# Editing a minibinder against an Enterococcus hirae thioredoxin family protein

The target is a thioredoxin family protein from Enterococcus hirae.

Target sequence: MLHGLLSFTQLYGLYHVKDTLFVYVGRPTCPQCKEFEPILRKVLNNQHQSMGYYNTDHARKENEDKLEIMADSLGINSIPAIIKIVDGKVIDRIIGLKNEKAIEEFILNG

Starting binder sequence: PNALEIIRIILEAILFVLRILRRIRERARQGPEEPEEEEEENPDGDYIPRNLDPLRAVRTAVSMLREFIRFRLRALAAQ

Folding the sequences together gives this model.
Amino acid sequence: MLHGLLSFTQLYGLYHVKDTLFVYVGRPTCPQCKEFEPILRKVLNNQHQSMGYYNTDHARKENEDKLEIMADSLGINSIPAIIKIVDGKVIDRIIGLKNEKAIEEFILNG
Amino acid sequence: PNALEIIRIILEAILFVLRILRRIRERARQGPEEPEEEEEENPDGDYIPRNLDPLRAVRTAVSMLREFIRFRLRALAAQ
Repeated sequence: MLHGLLSFTQLYGLYHVKDTLFVYVGRPTCPQCKEFEPILRKVLNNQHQSMGYYNTDHARKENEDKLEIMADSLGINSIPAIIKIVDGKVIDRIIGLKNEKAIEEFILNG
Repeated sequence: PNALEIIRIILEAILFVLRILRRIRERARQGPEEPEEEEEENPDGDYIPRNLDPLRAVRTAVSMLREFIRFRLRALAAQ
């Protein structure tokens, strides 16, 4: 389940959680994201998992420079993306449109 | 709030900003060619602009420090 619309400060807050977390980065109006999001929601539902959502449209309206800073902290420059954070450190990511199996393997191997 | 927790929150925010500055320096050393290759790997993707020059990026990252500290202190106070 995709949870919440993360702000810059809430995304920063995830770097301080001692756990394994995933963050989806995207925007609802992005063509690849429109195709990716239903696949991601299906995977999350099947695995009974939830994931934070960093909406780049919302982030850009708040502050475009801060969006770039936070995207840099996640190690991405394009969307859709899923970020894996372990004990407050970004350790892996997938970028771009992926099929269901690729998403499942990324989340399960975490 | 406990003074040690406040100090920890401040140090964590400073360390986050220093990590950002380190990545900006590393990107500047490598040059722009490597970011262009990433764009080619996802040609139909929606790109996050790279208009922010290194100096403006540093100023923005430093300016976010206060917001990060305030956010963490408010979360602590709400407990």

All structures and outcomes here are computed predictions, with no experimental check.

## Design 1: R23H

Problem: Could you check whether the binder edit R23H is predicted to give the target a stronger partner than the parent sequence, meaning the best so far?

Solution: No, a much weaker one is predicted. In binder helix 1, R23 forms a salt bridge with target D72, hydrogen-bonds to its backbone and touches target S73. Histidine still hydrogen-bonds to D72 but, being shorter and mostly neutral, probably cannot replace the charge pairing.

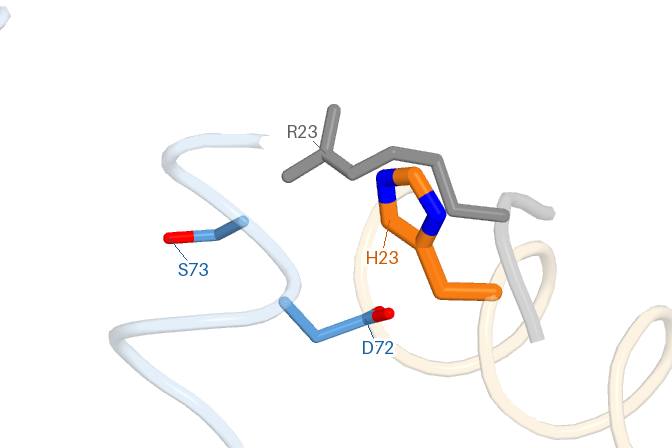
R23H near target D72 and S73, with the old side chain gray, the new one orange and target residues blue. Here and below, any dashes link polar atoms that lie close in one sampled model; some don't hold up in repeat predictions, and the text doesn't count them.

## Design 2: R23S

Problem: Is the R23S variant a stronger predicted binder than the parent sequence?

Solution: No, it is predicted to be weaker. Serine hydrogen-bonds to target D72, but the salt bridge and the contact with target S73 disappear. A neutral hydrogen bond again seems a poor substitute for arginine.

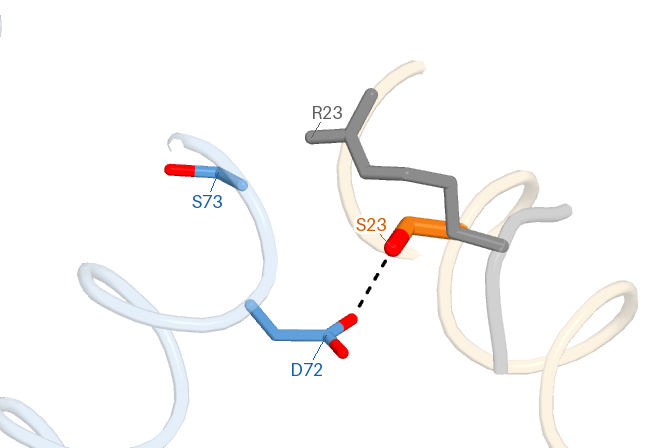
R23S beside target D72 and S73.

## Design 3: M64L

Problem: Does M64L disrupt the binder's modelled association with the target?

Solution: Yes, modelled association is severely disrupted. M64, in binder helix 3, rests against target K66, I69 and M70. Leucine keeps K66 and meets target F8 but loses I69 and M70. Both side chains are hydrophobic, so methionine's longer, unbranched shape probably matters.

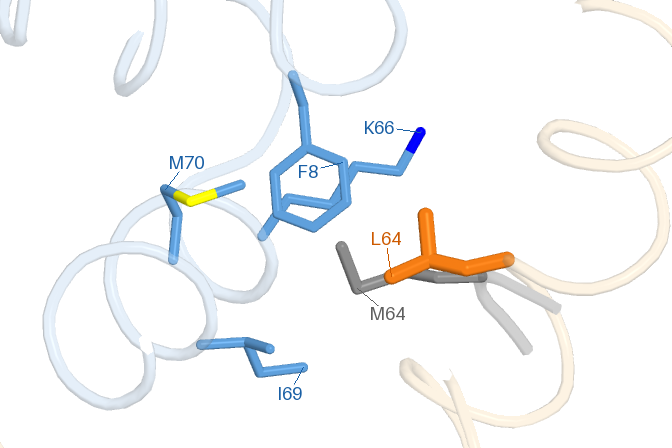
M64L among target F8, K66, I69 and M70.

## Design 4: E67W

Problem: Is E67W expected to enhance binding to the target?

Solution: No, it sharply reduces predicted binding. E67, in binder helix 3, forms a salt bridge with target K66. Tryptophan removes the charge and adds bulk, either of which could hurt, but the variant cannot be placed reliably enough to read its contacts.

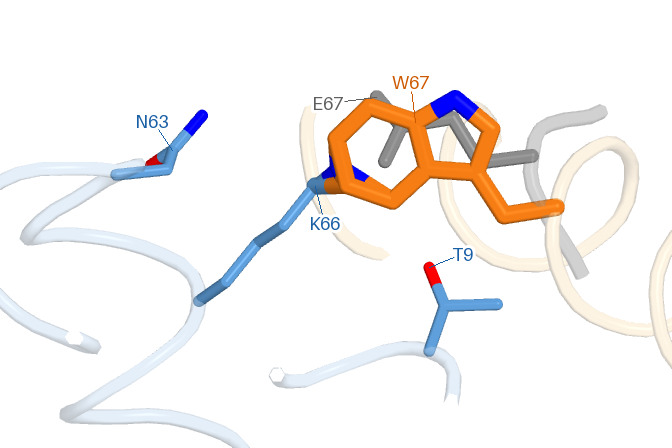
E67W near target T9, N63 and K66.

## Design 5: A13E

Problem: I would like to learn whether A13E is expected to keep, gain or lose binding.

Solution: It is likely to lose a great deal. A13, in binder helix 1, hydrogen-bonds to target Y12 through its backbone. Glutamate bonds to target H16 instead, while binder E12 loses H16, and binder M64 and F71 lose target M70 and Q10. The larger, charged side chain may unsettle both helices.

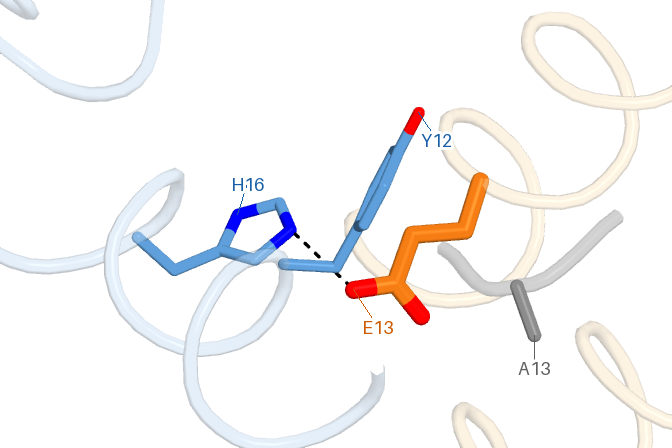
A13E beside target Y12 and H16.

## Design 6: F68W

Problem: Could you check whether F68W gives the target a stronger predicted partner?

Solution: No, a far weaker one is predicted. F68, in binder helix 3, lies against target T9 and Y12. Tryptophan keeps only Y12, and binder R72 loses its contact with Y12 and its hydrogen bond to target H16. The double ring may be too bulky here.

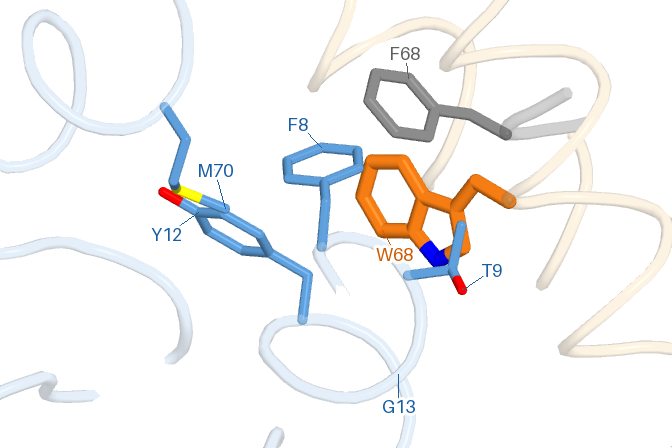
F68W among target F8, T9, Y12, G13 and M70.

## Design 7: R23T

Problem: Is R23T a stronger predicted binder than the parent sequence?

Solution: No, it is predicted to be much weaker. Threonine touches target D72 with neither a salt bridge nor a hydrogen bond. All three replacements suggest that this acidic patch suits a long, positive side chain.

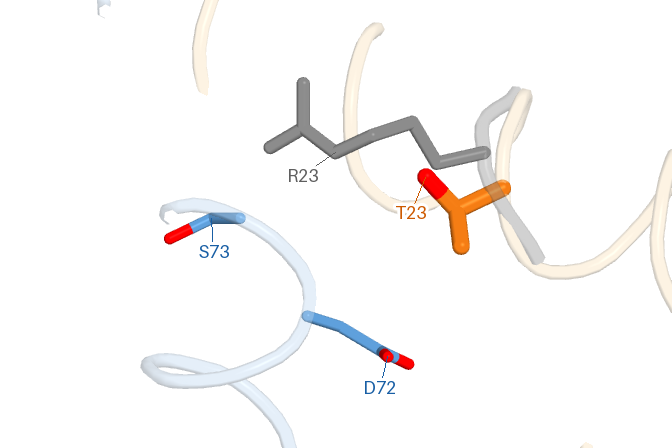
R23T beside target D72 and S73.

## Design 8: F16M

Problem: Is F16M predicted to disrupt association with the target?

Solution: Yes, modelled association suffers badly. F16, in binder helix 1, nestles against target Y12 and Y15. Methionine reaches only Y12, and binder M64 loses target M70. A flexible chain probably fills this aromatic site less well than a flat ring.

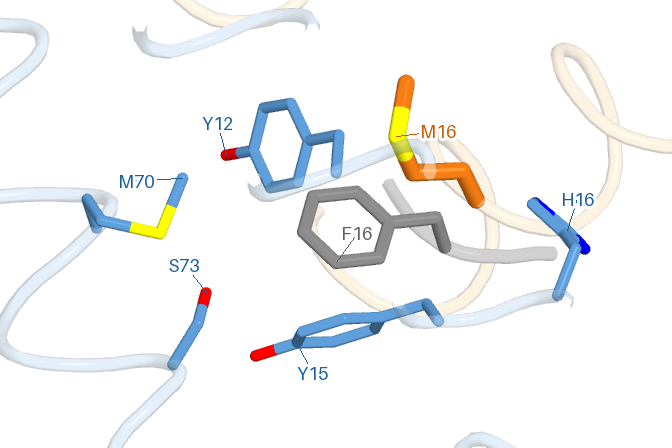
F16M among target Y12, Y15, H16, M70 and S73.

## Design 9: Q30A

Problem: Does Q30A enhance predicted binding?

Solution: No, it reduces predicted binding. Neither residue at this position in binder helix 1 contacts the target consistently. Elsewhere, binder R50 gains a hydrogen bond to the backbone of target I76 and binder E38 stops resting against target N77, but the contacts offer no clear explanation.

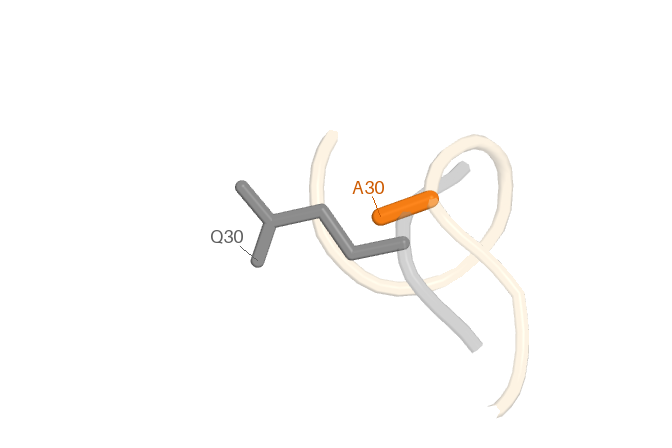
Q30A, with the old binder laid onto the new pose and no target residue close enough to draw.

## Design 10: R72L

Problem: Should we expect R72L to keep, gain or lose binding?

Solution: It is likely to lose binding. R72, in binder helix 3, lies along target Y12 and H16 and hydrogen-bonds to H16. Leucine holds no lasting target contact. Binder I9 and A13 pick up contacts with H16 and Y12 respectively, apparently without making up for arginine's reach and polar tip.

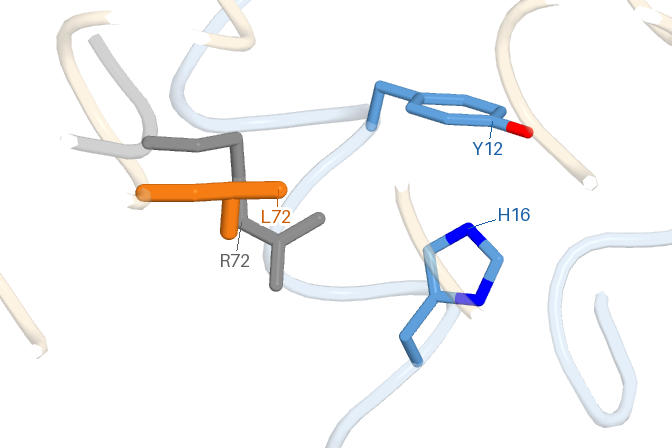
R72L near target Y12 and H16.

## Design 11: F16Y

Problem: Could you check whether F16Y is predicted to give the target a stronger partner?

Solution: No, the predicted partner is much weaker. Tyrosine keeps phenylalanine's contacts with target Y12 and Y15 and even adds a hydrogen bond to target S73, so the contacts do not explain the loss. Burying its hydroxyl may cost more than that bond returns.

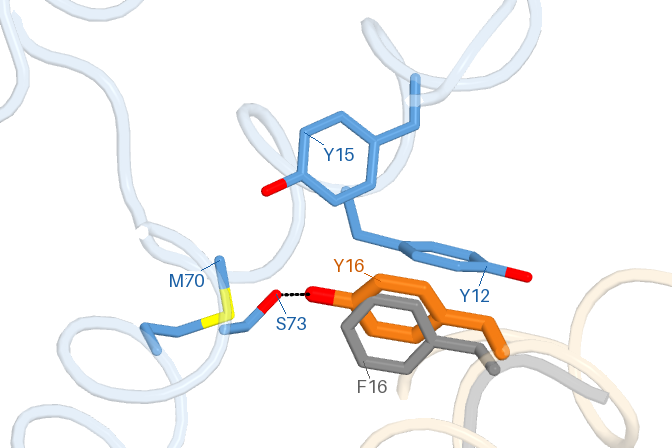
F16Y among target Y12, Y15, M70 and S73.

## Design 12: E67K

Problem: Is E67K a stronger predicted binder than the parent sequence?

Solution: No, it is predicted to be weaker. The salt bridge with target K66 gives way to a positive charge close to that lysine. Repulsion is plausible, and together with E67W this suggests that the acidic side chain is worth keeping.

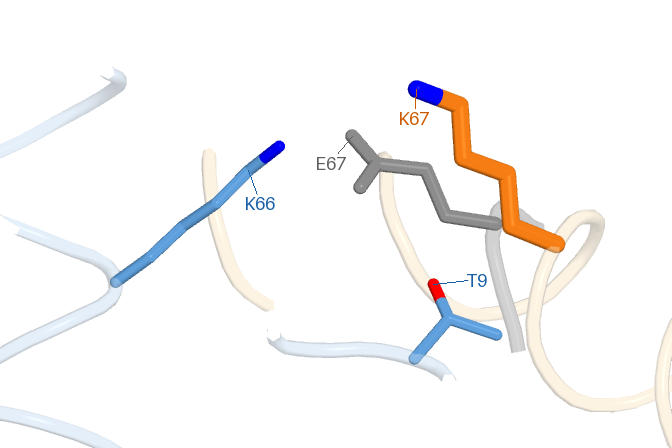
E67K near target T9 and K66.

## Design 13: D46S

Problem: Does D46S disrupt the modelled association?

Solution: No, modelled association is promoted, and D46S enters the parent sequence. In the binder's loop, D46 forms a salt bridge with target R27, touches target C30 and I79, and pairs backbone to backbone with I79. Serine turns the salt bridge into a hydrogen bond and keeps the rest, while binder N42 loses its bond to target S78. The contacts do not account for the gain, though a small neutral group may be easier to bury.

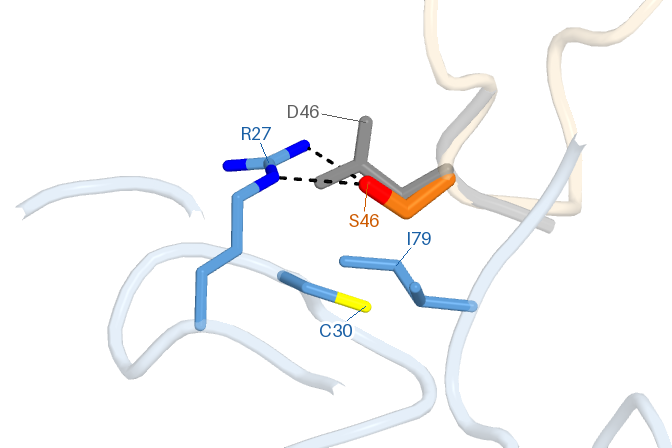
D46S beside target R27, C30 and I79.

## Design 14: P49K

Problem: Is P49K expected to enhance binding over the parent sequence, which now carries D46S?

Solution: No, it reduces predicted binding. P49, in the binder's loop, only grazes target E64 and E68. Lysine adds a salt bridge with E64, while binder E67 loses contact with target F8. Proline's stiffening of the loop may be worth more than the new charge pair.

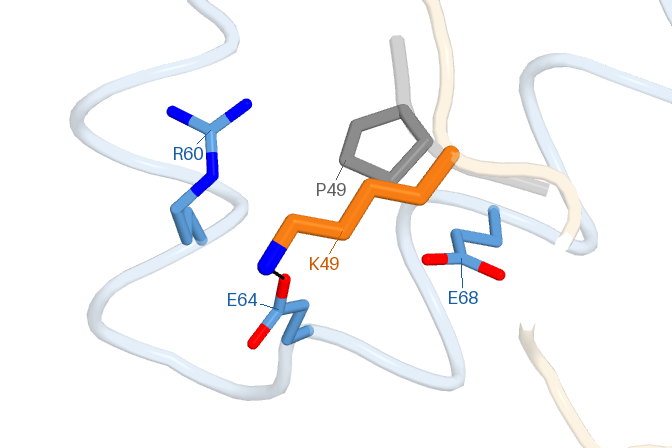
P49K near target R60, E64 and E68.

## Design 15: F68M

Problem: I would like to learn whether F68M is expected to keep, gain or lose binding.

Solution: It is likely to gain binding, and F68M joins D46S in the parent sequence. Before the edit, binder F68 touches target F8, T9 and Y12, and methionine keeps F8 and Y12. Binder I20 gains contact with target D72, and binder I48 trades target I76 for L67, while binder Y47 loses target N77. A slimmer, flexible side chain may let the surfaces settle together better.

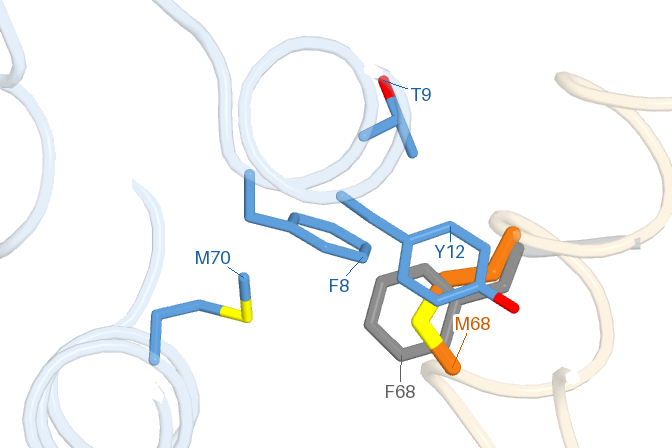
F68M among target F8, T9, Y12 and M70.

## Design 16: F71Y

Problem: Could you check whether F71Y gives the target a stronger predicted partner than the parent sequence?

Solution: No, a roughly equivalent one is predicted, and the edit is not kept. In binder helix 3, either ring rests against target T9 and Q10. These polar neighbours seem to tolerate a hydroxyl without rewarding it.

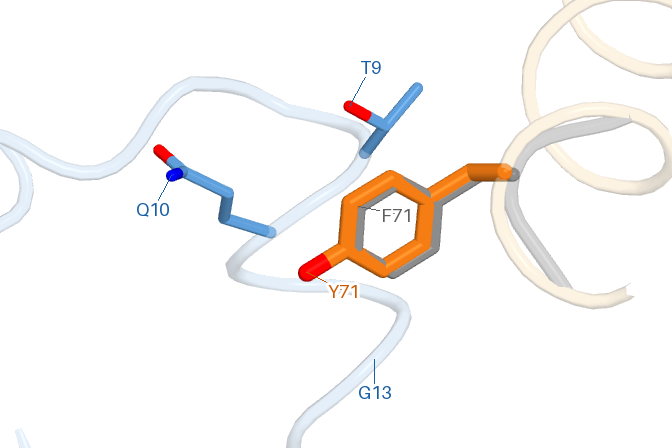
F71Y near target T9, Q10 and G13.

## Design 17: A13Y

Problem: Is A13Y a stronger predicted binder than the parent sequence?

Solution: No, it is predicted to be far weaker. Alanine's backbone bonds to target Y12, but the tyrosine variant's placement is too uncertain to say what replaces that contact. Taken with A13E, this suggests there is little room for a large side chain.

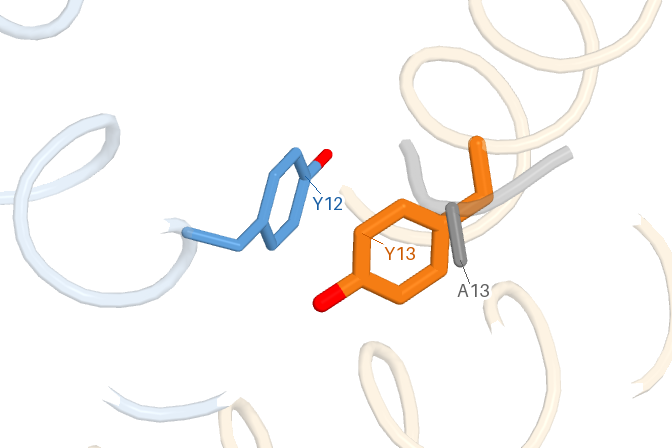
A13Y beside target Y12.

## Design 18: G45P

Problem: Is G45P predicted to disrupt association with the target?

Solution: No, modelled association is essentially unaffected, and the parent sequence stays. G45, in the binder's loop, just brushes target C30 and I79. Proline touches target P31 and makes a backbone hydrogen bond to target R27, while binder I48 loses target L67. The gains and losses may cancel.

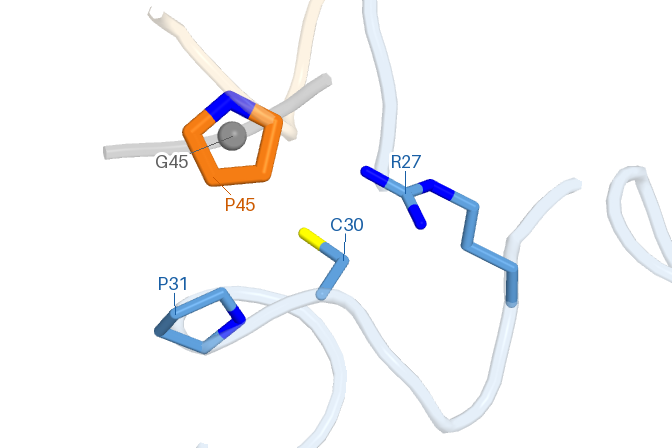
G45P near target R27, C30 and P31, with the old binder laid onto the new pose.

## Design 19: M68V

Problem: Does M68V enhance predicted binding?

Solution: No, it reduces predicted binding. Like methionine, valine touches target F8 and Y12, but binder I20 loses target D72 and S73, and binder I48 loses target L67. Short, branched valine may support the surrounding fit less well, just as the bulkier rings may crowd it.

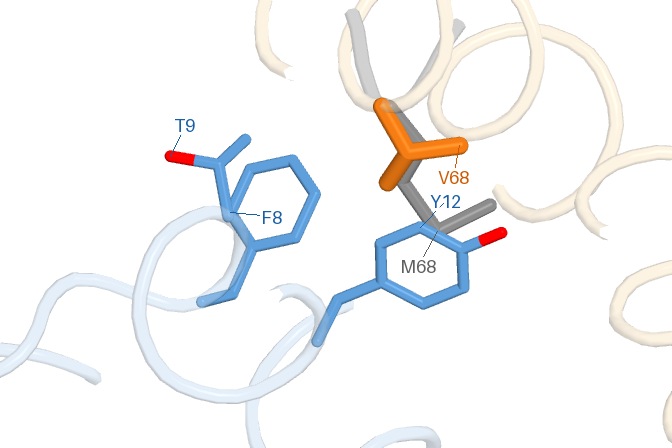
M68V near target F8, T9 and Y12.

## What the target wants from a binder

The best design carries D46S and F68M. It is predicted to bind far better than the starting binder, and its interface is modelled with confidence.

Best binder sequence: PNALEIIRIILEAILFVLRILRRIRERARQGPEEPEEEEEENPDGSYIPRNLDPLRAVRTAVSMLREMIRFRLRALAAQ

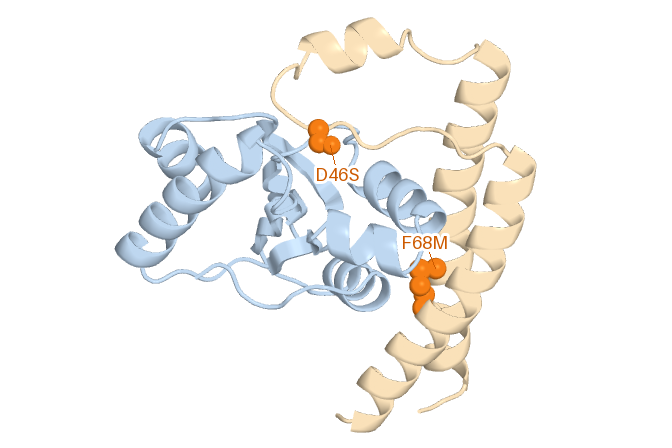
The final complex, with the target pale blue, the binder pale orange and the side chains that differ from the start as orange spheres.

The predictions favor a closely fitted hydrophobic core against target F8, Y12, Y15, I69 and M70. On the binder, that means phenylalanine at 16, methionine at 64 and 68, and small alanine at 13. Position 71 accepts phenylalanine or tyrosine.

Around this core, they favor binder R23 pairing with target D72, binder E67 pairing with target K66, and binder R72 reaching target Y12 and H16. In the binder's loop, they favor serine over aspartate at 46 and retaining P49. Binder S46 and I48 pair their backbones with target I79 and N77. Binder I20, R27, I48, L52, R56 and T60 also contact the target, though no edit tests them.

The predictions argue against bulk at binder position 13, tryptophan at 67 or 68, branched replacements for either methionine, and giving up the charges at 23, 67 or 72. They also caution against judging an edit by its contacts alone: F16Y and P49K each add a polar interaction yet weaken predicted binding, and Q30A weakens it without any consistent target contact.